Student: The target is a RidA family protein from Pseudomonadota: MPLDPATGACPVRQPSPPPPQGLYVPARRHNDLVFVSGMTPRRNGVLLHAGQVAADAPAELYEEAVRLATGNALQAAETQLRSAERIASVVSLTVYVNAPPGFTRHSQIADIASRHIQDRLPAVLPSRAAIGVASLPGNAVVEISMIASVSSGD

The starting minibinder is: QEENQEKANKTVQKIQKLEKELIDKGSSGEKELRKELKENGFSPEVQEMWLRQYRAYVKWYKKKQ

Tutor: Every structure and effect described here comes from a computational prediction, and none is measured.

Student: The first step is V12M/F42M. Binder V12, in helix 1, grazes target V46, L47 and L48, while loop residue F42 brushes that same L48. Would this variant outcompete the starting design?

Tutor: No, it is predicted to lose. No reliable binding arrangement emerges, and such faint original contacts don't explain why.

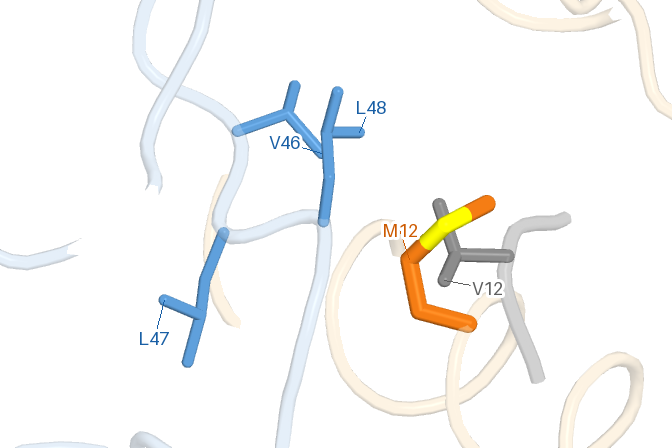
V12M beside target V46, L47 and L48, with the old side chain gray, the new one orange and target residues blue. Dashes in these pictures mark polar contacts in a single prediction; the text follows the consensus of the predictions, so the two can differ.

Student: In helix 3, M49 rests against target L48, E64 and L68, and A56 just reaches target L61. Is it correct to say that M49L/A56F outperforms the starting design?

Tutor: No, it is predicted to underperform badly, with no dependable placement. Branched leucine may fit less well than flexible methionine, or phenylalanine may crowd the interface.

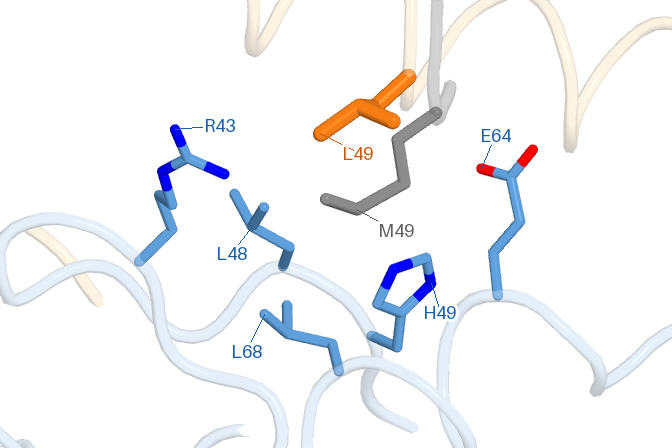
M49L near target L48, E64 and L68.

Student: E45T/M49N replaces that methionine along with E45, which forms a salt bridge with target R43. Does it show enhanced affinity?

Tutor: No, predicted affinity is diminished. The new contacts are uncertain, but giving up a charge pair and a hydrophobic side chain could both be costly.

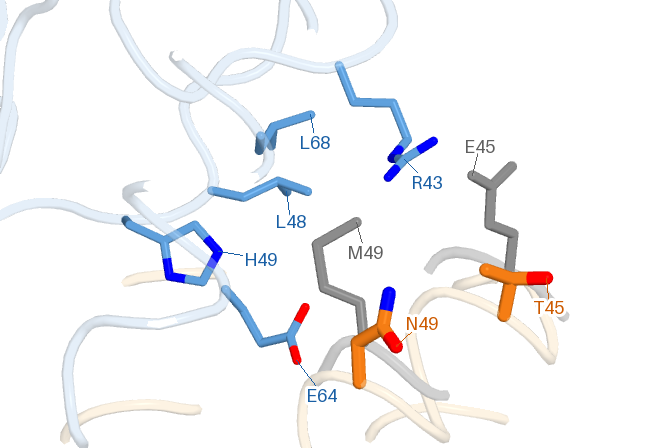
E45T/M49N near target R43, L48, E64 and L68.

Student: M49K/Q53W also replaces Q53, which hydrogen bonds to target H49 and lies against target E64. Does it weaken or strengthen binding?

Tutor: It greatly weakens predicted binding, leaving the placement unresolved. Lysine may put a charge among the target's leucines, and tryptophan may be too bulky.

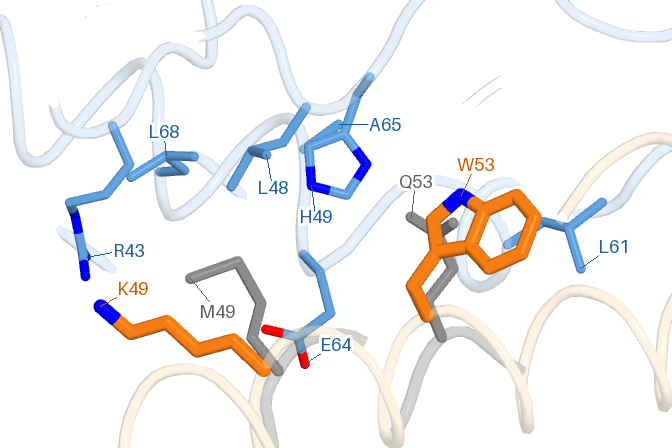
M49K/Q53W overlaid on the earlier design's pose, near target L48, H49, E64 and L68.

Student: M49H/K64H changes the methionine and K64, the salt bridge partner of target D56. Would it outcompete the starting design?

Tutor: No, it is expected to lose, and its geometry is unclear. Histidine is polar and mostly uncharged, so it probably replaces neither methionine's packing nor lysine's charge.

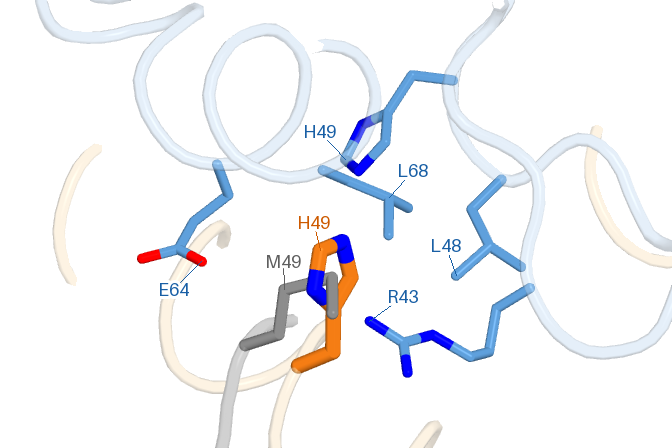
M49H near target L48, E64 and L68.

Student: In helix 3, R52 lies against target E64 and forms a salt bridge with it, while Y57 skims target L61. Is it fair to say R52E/Y57H performs better?

Tutor: No, it falls far behind in the prediction. There is no trustworthy structure, though a glutamate facing target E64 would plausibly be repelled.

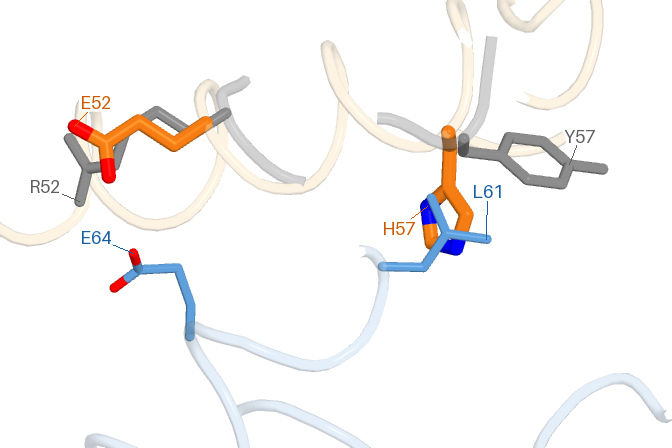
R52E/Y57H near target L61 and E64.

Student: In helix 1, N9 lightly touches target L47, as Q16 does target L48 and A50. Does N9A/Q16F enhance affinity?

Tutor: No, computed affinity is sharply diminished, with no clear binding mode. Both changes remove hydrogen bonding groups, but the light original contacts hardly explain so large a loss. The starting design remains the current lead.

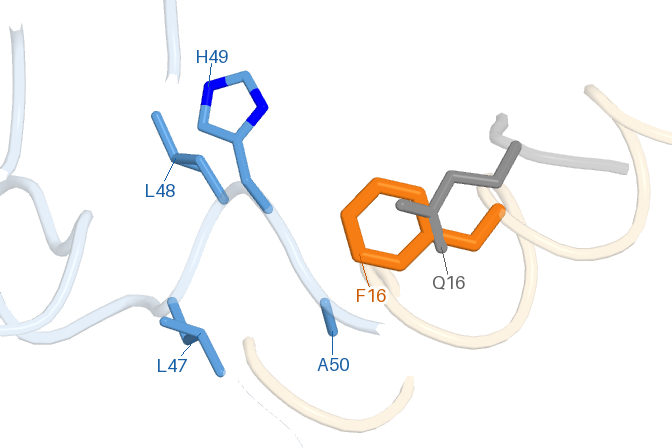
Q16F near target L48 and A50.

Student: E2F/S43E changes two binder loop residues without lasting target contacts. Does it weaken or strengthen binding?

Tutor: It strengthens predicted binding, and both changes enter the current lead. Binder E43 forms a salt bridge with target R43, while F2 finds no steady partner. Elsewhere, V12 settles against target L48, and Q16 hydrogen bonds to the backbone of target A50. The added charge pair is a plausible contributor, though neither change is tested alone.

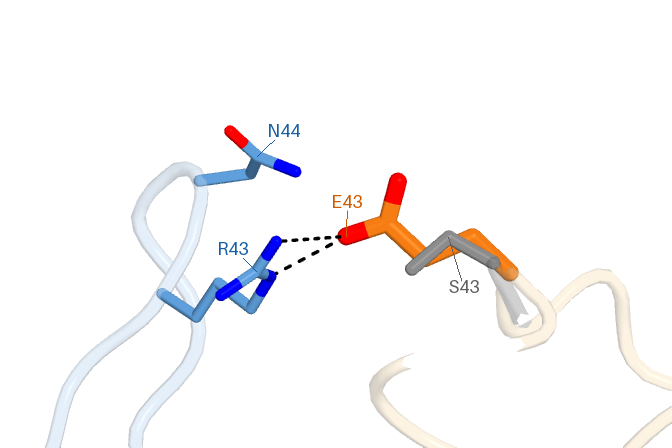
Binder S43E near target R43 and N44.

Student: R52H/A56T replaces the arginine paired with target E64 and the alanine grazing target E60 and L61. Would it outcompete the current lead?

Tutor: No, it is predicted to lose heavily. Its contacts can't be assigned, but the shorter, stiffer histidine may engage target E64 poorly, and threonine tends to destabilize helices.

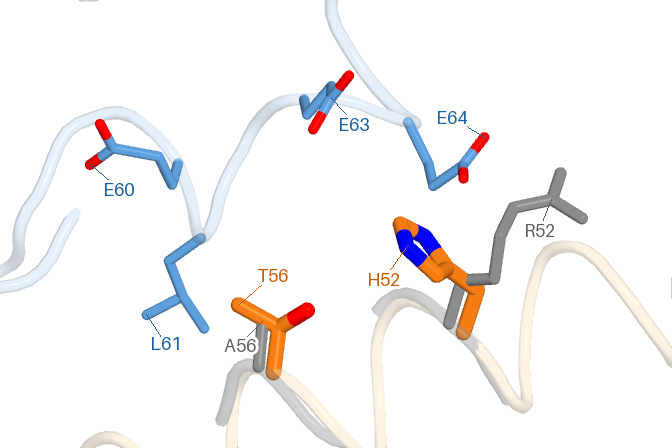
R52H/A56T near target E60, L61 and E64.

Student: E43D/R52F alters the salt bridge partners of target R43 and E64. Is it correct that it outperforms the current lead?

Tutor: No, modelled performance is much worse, with no settled arrangement. Aspartate keeps the charge but shortens the reach, while phenylalanine offers target E64 no polar partner. Either could matter.

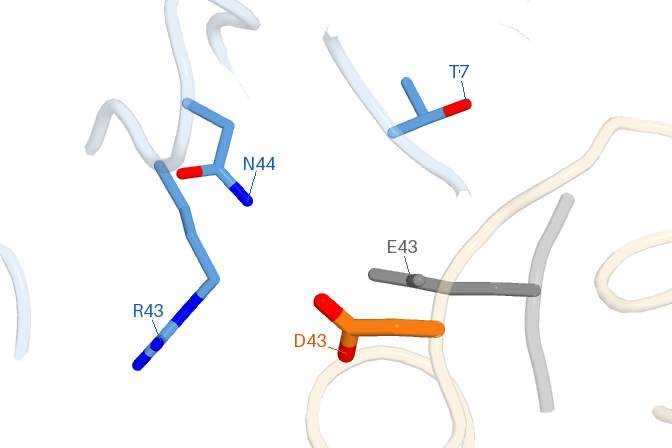
Binder E43D near target R43 and N44.

Student: N9Q/Y57A changes two residues in marginal contact with target L47 and L61, respectively. Does it show enhanced affinity over the current lead?

Tutor: Yes, predicted affinity is enhanced, and both changes are kept. Q9 lies against target L47 and hydrogen bonds to its backbone, while A57 still grazes target L61. Glutamine's extra methylene probably brings its amide within reach, although removing the tyrosine may also contribute.

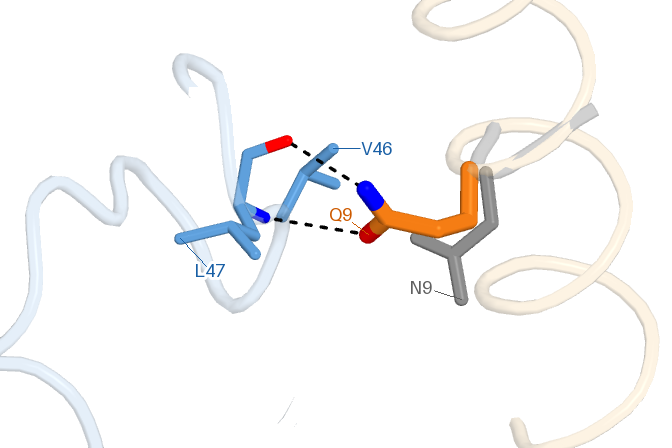
N9Q near target V46 and L47.

Student: Q5 sits against target G45 and hydrogen bonds to its backbone, and Q53 hydrogen bonds to target H49. Does Q5I/Q53R weaken or strengthen binding?

Tutor: It strengthens modelled binding and becomes the current lead. I5 loses the hydrogen bond and only brushes target G45. R53 keeps the bond to target H49, packs against it and also bonds to the backbone of target L48. Nearby, M49 gains packing with target L68, and A56 with target L61. Arginine's length and multiple donors may let it engage backbone and side chain together, but its effect isn't separated from isoleucine's.

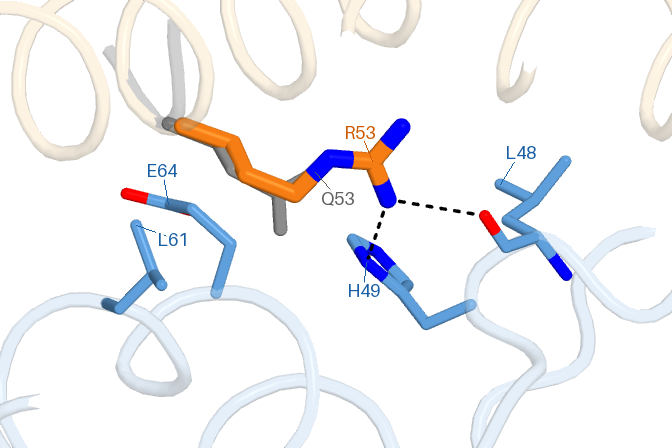
Q53R near target L48 and H49.

Student: Q9R/R52Y replaces the glutamine bonded to target L47's backbone and the arginine paired with target E64. Would it outcompete the current lead?

Tutor: No, it is expected to lose by a wide margin, and it can't be placed reliably. R9 may forfeit the backbone bond, and a rigid ring at 52 may suit target E64 poorly.

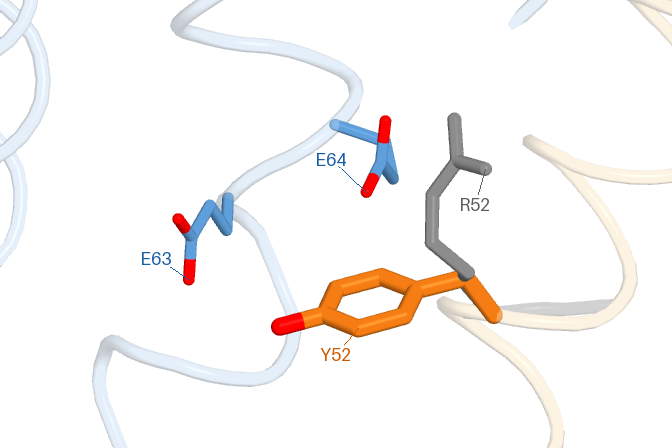
R52Y overlaid on the earlier design's pose, near target E63 and E64.

Student: In helix 3, P44 has no persistent target contact, and A56 rests on target L61. Is it fair to say P44E/A56V outperforms the current lead?

Tutor: No, predicted performance is on par, so neither change stays. E44 has no steady partner, while V56 meets target E60 and L61. W60 gains packing with target A54 and a bond to target D56's backbone, but R53 loses its bond to target L48's backbone. The gains and the loss may cancel.

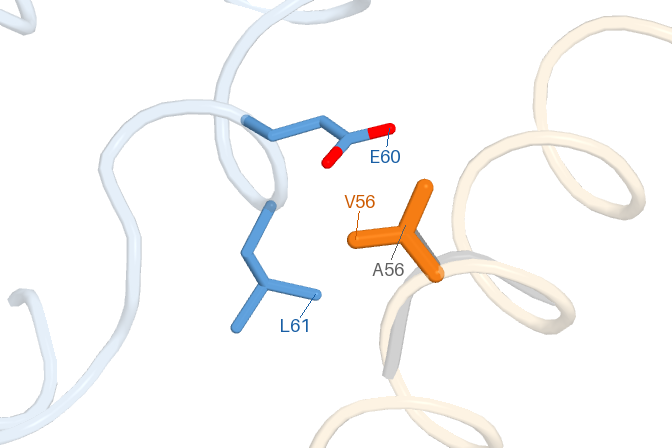
A56V near target E60 and L61.

Student: Q1, at the binder's tip, makes no regular contact, while W50 in helix 3 leans on target L48. Does Q1G/W50Y enhance affinity?

Tutor: Yes, computed affinity is enhanced, and both changes join the current lead. Y50 packs against target L48 and H49 and hydrogen bonds to that leucine's backbone. Tyrosine seems to preserve aromatic packing while adding a well placed hydroxyl. G1 has no steady contact, which makes Y50 the likelier explanation, though an unproven one.

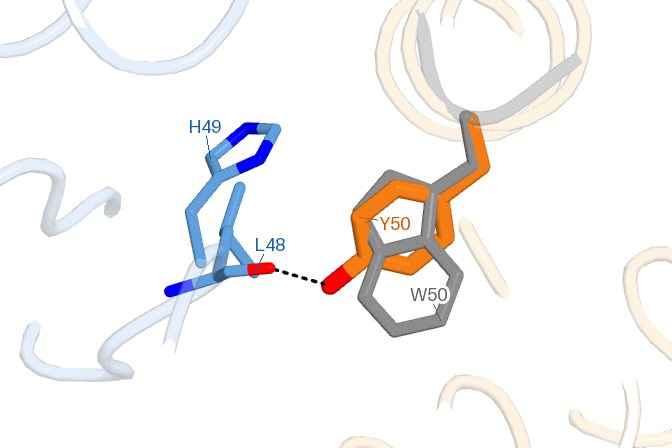
W50Y near target L48 and H49.

Student: E45R/R52N replaces the residues forming salt bridges with target R43 and E64 from helix 3. Does it weaken or strengthen binding?

Tutor: Neither; predicted binding is steady, and the current lead stands. R45 rests against target R43 despite their like charges, and binder E43 loses a hydrogen bond to target N44. N52 touches target E64 and hydrogen bonds to it, so a neutral donor can apparently stand in for arginine here. The contacts don't explain why the charge reversal is tolerated.

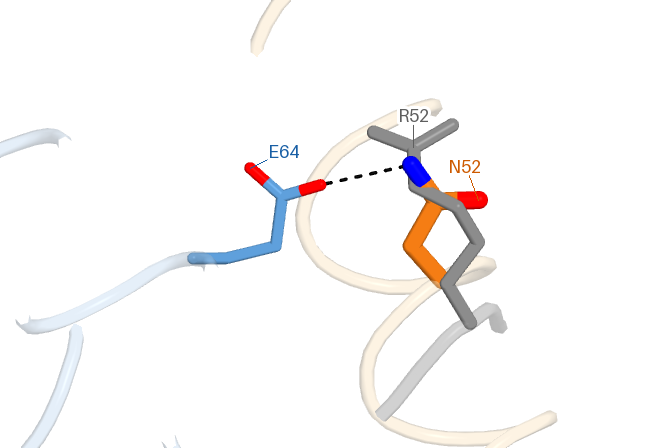
R52N near target E64.

Student: F2 has no stable partner, and A56 sits against target L61. Would F2M/A56Q outcompete the current lead?

Tutor: Plausibly not; the predictions look evenly matched, so the pair is set aside. M2 also lacks a steady contact, while Q56 lies against target E60 and L61. There seems to be room at 56, with little reward for filling it.

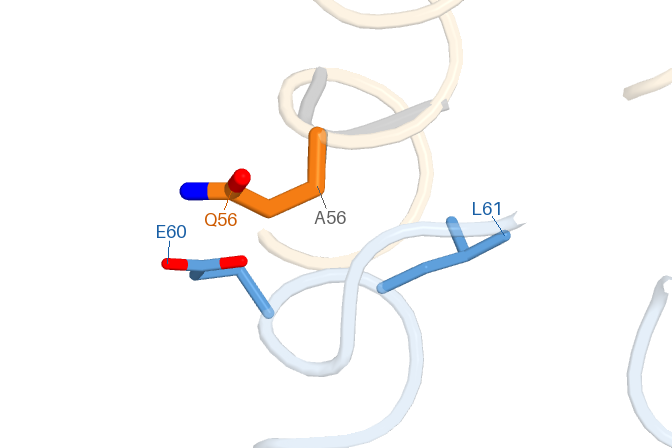
A56Q near target E60 and L61.

Student: A8E/A56V changes alanines resting on target V46 and L61, respectively. Is it correct that it outperforms the current lead?

Tutor: No, modelled performance is comparable, and neither change is adopted. E8 still meets target V46, probably through its methylenes, and V56 covers target E60 and L61. W60 gains a bond to target D56's backbone while binder E43 loses its bond to target N44, perhaps an even trade.

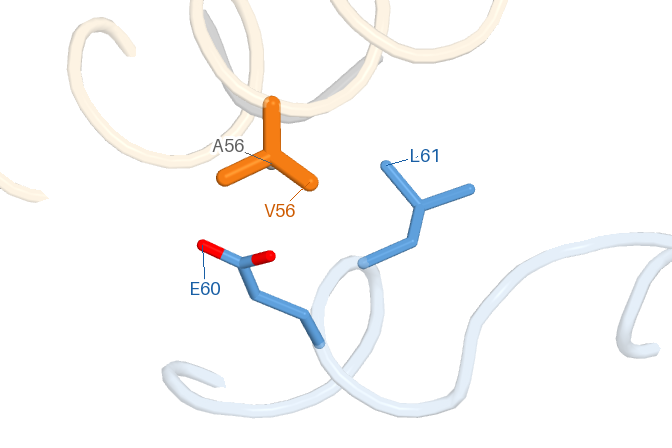
A56V beside target E60 and L61.

Student: Which design is best overall?

Tutor: The one carrying Q1G/E2F/Q5I/N9Q/S43E/W50Y/Q53R/Y57A, which is predicted to bind far better than the start and has a confidently modelled interface: GFENIEKAQKTVQKIQKLEKELIDKGSSGEKELRKELKENGFEPEVQEMYLRRYRAAVKWYKKKQ

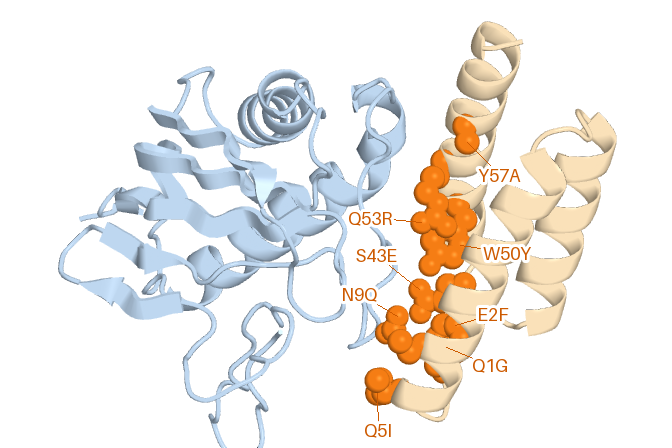
The final complex, with the target pale blue, the binder pale orange and side chains that differ from the start as orange spheres.

Student: What does this target want from a binder?

Tutor: The predictions favor hydrophobic packing combined with hydrogen bonds to the target loop running from R43 to A50. Binder V12, V46, M49 and Y50 gather around target L48, while I5 and A8 cover target G45 and V46. Polar side chains with enough reach bond to the loop's backbone: Q9 to target L47, Y50 and R53 to target L48, and Q16 to target A50. Farther along, a small A56 and an aromatic W60 cover target L61, with W60 extending over target D56 to P58.

Charges are complementary in the favored design: acidic E43 and E45 face target R43, and basic R52 and K64 face target E64 and D56. Not every salt bridge looks essential, since E45R/R52N holds level. Valine or glutamine at 56 appears tolerated without clear benefit.

The predictions argue against replacing M49, putting an acid or a ring at 52, or removing the polar groups at 9 and 16 together. Each caution rests on paired changes, so the most persuasive are those that recur: keep methionine at 49, and keep a flexible hydrogen bond donor at 52.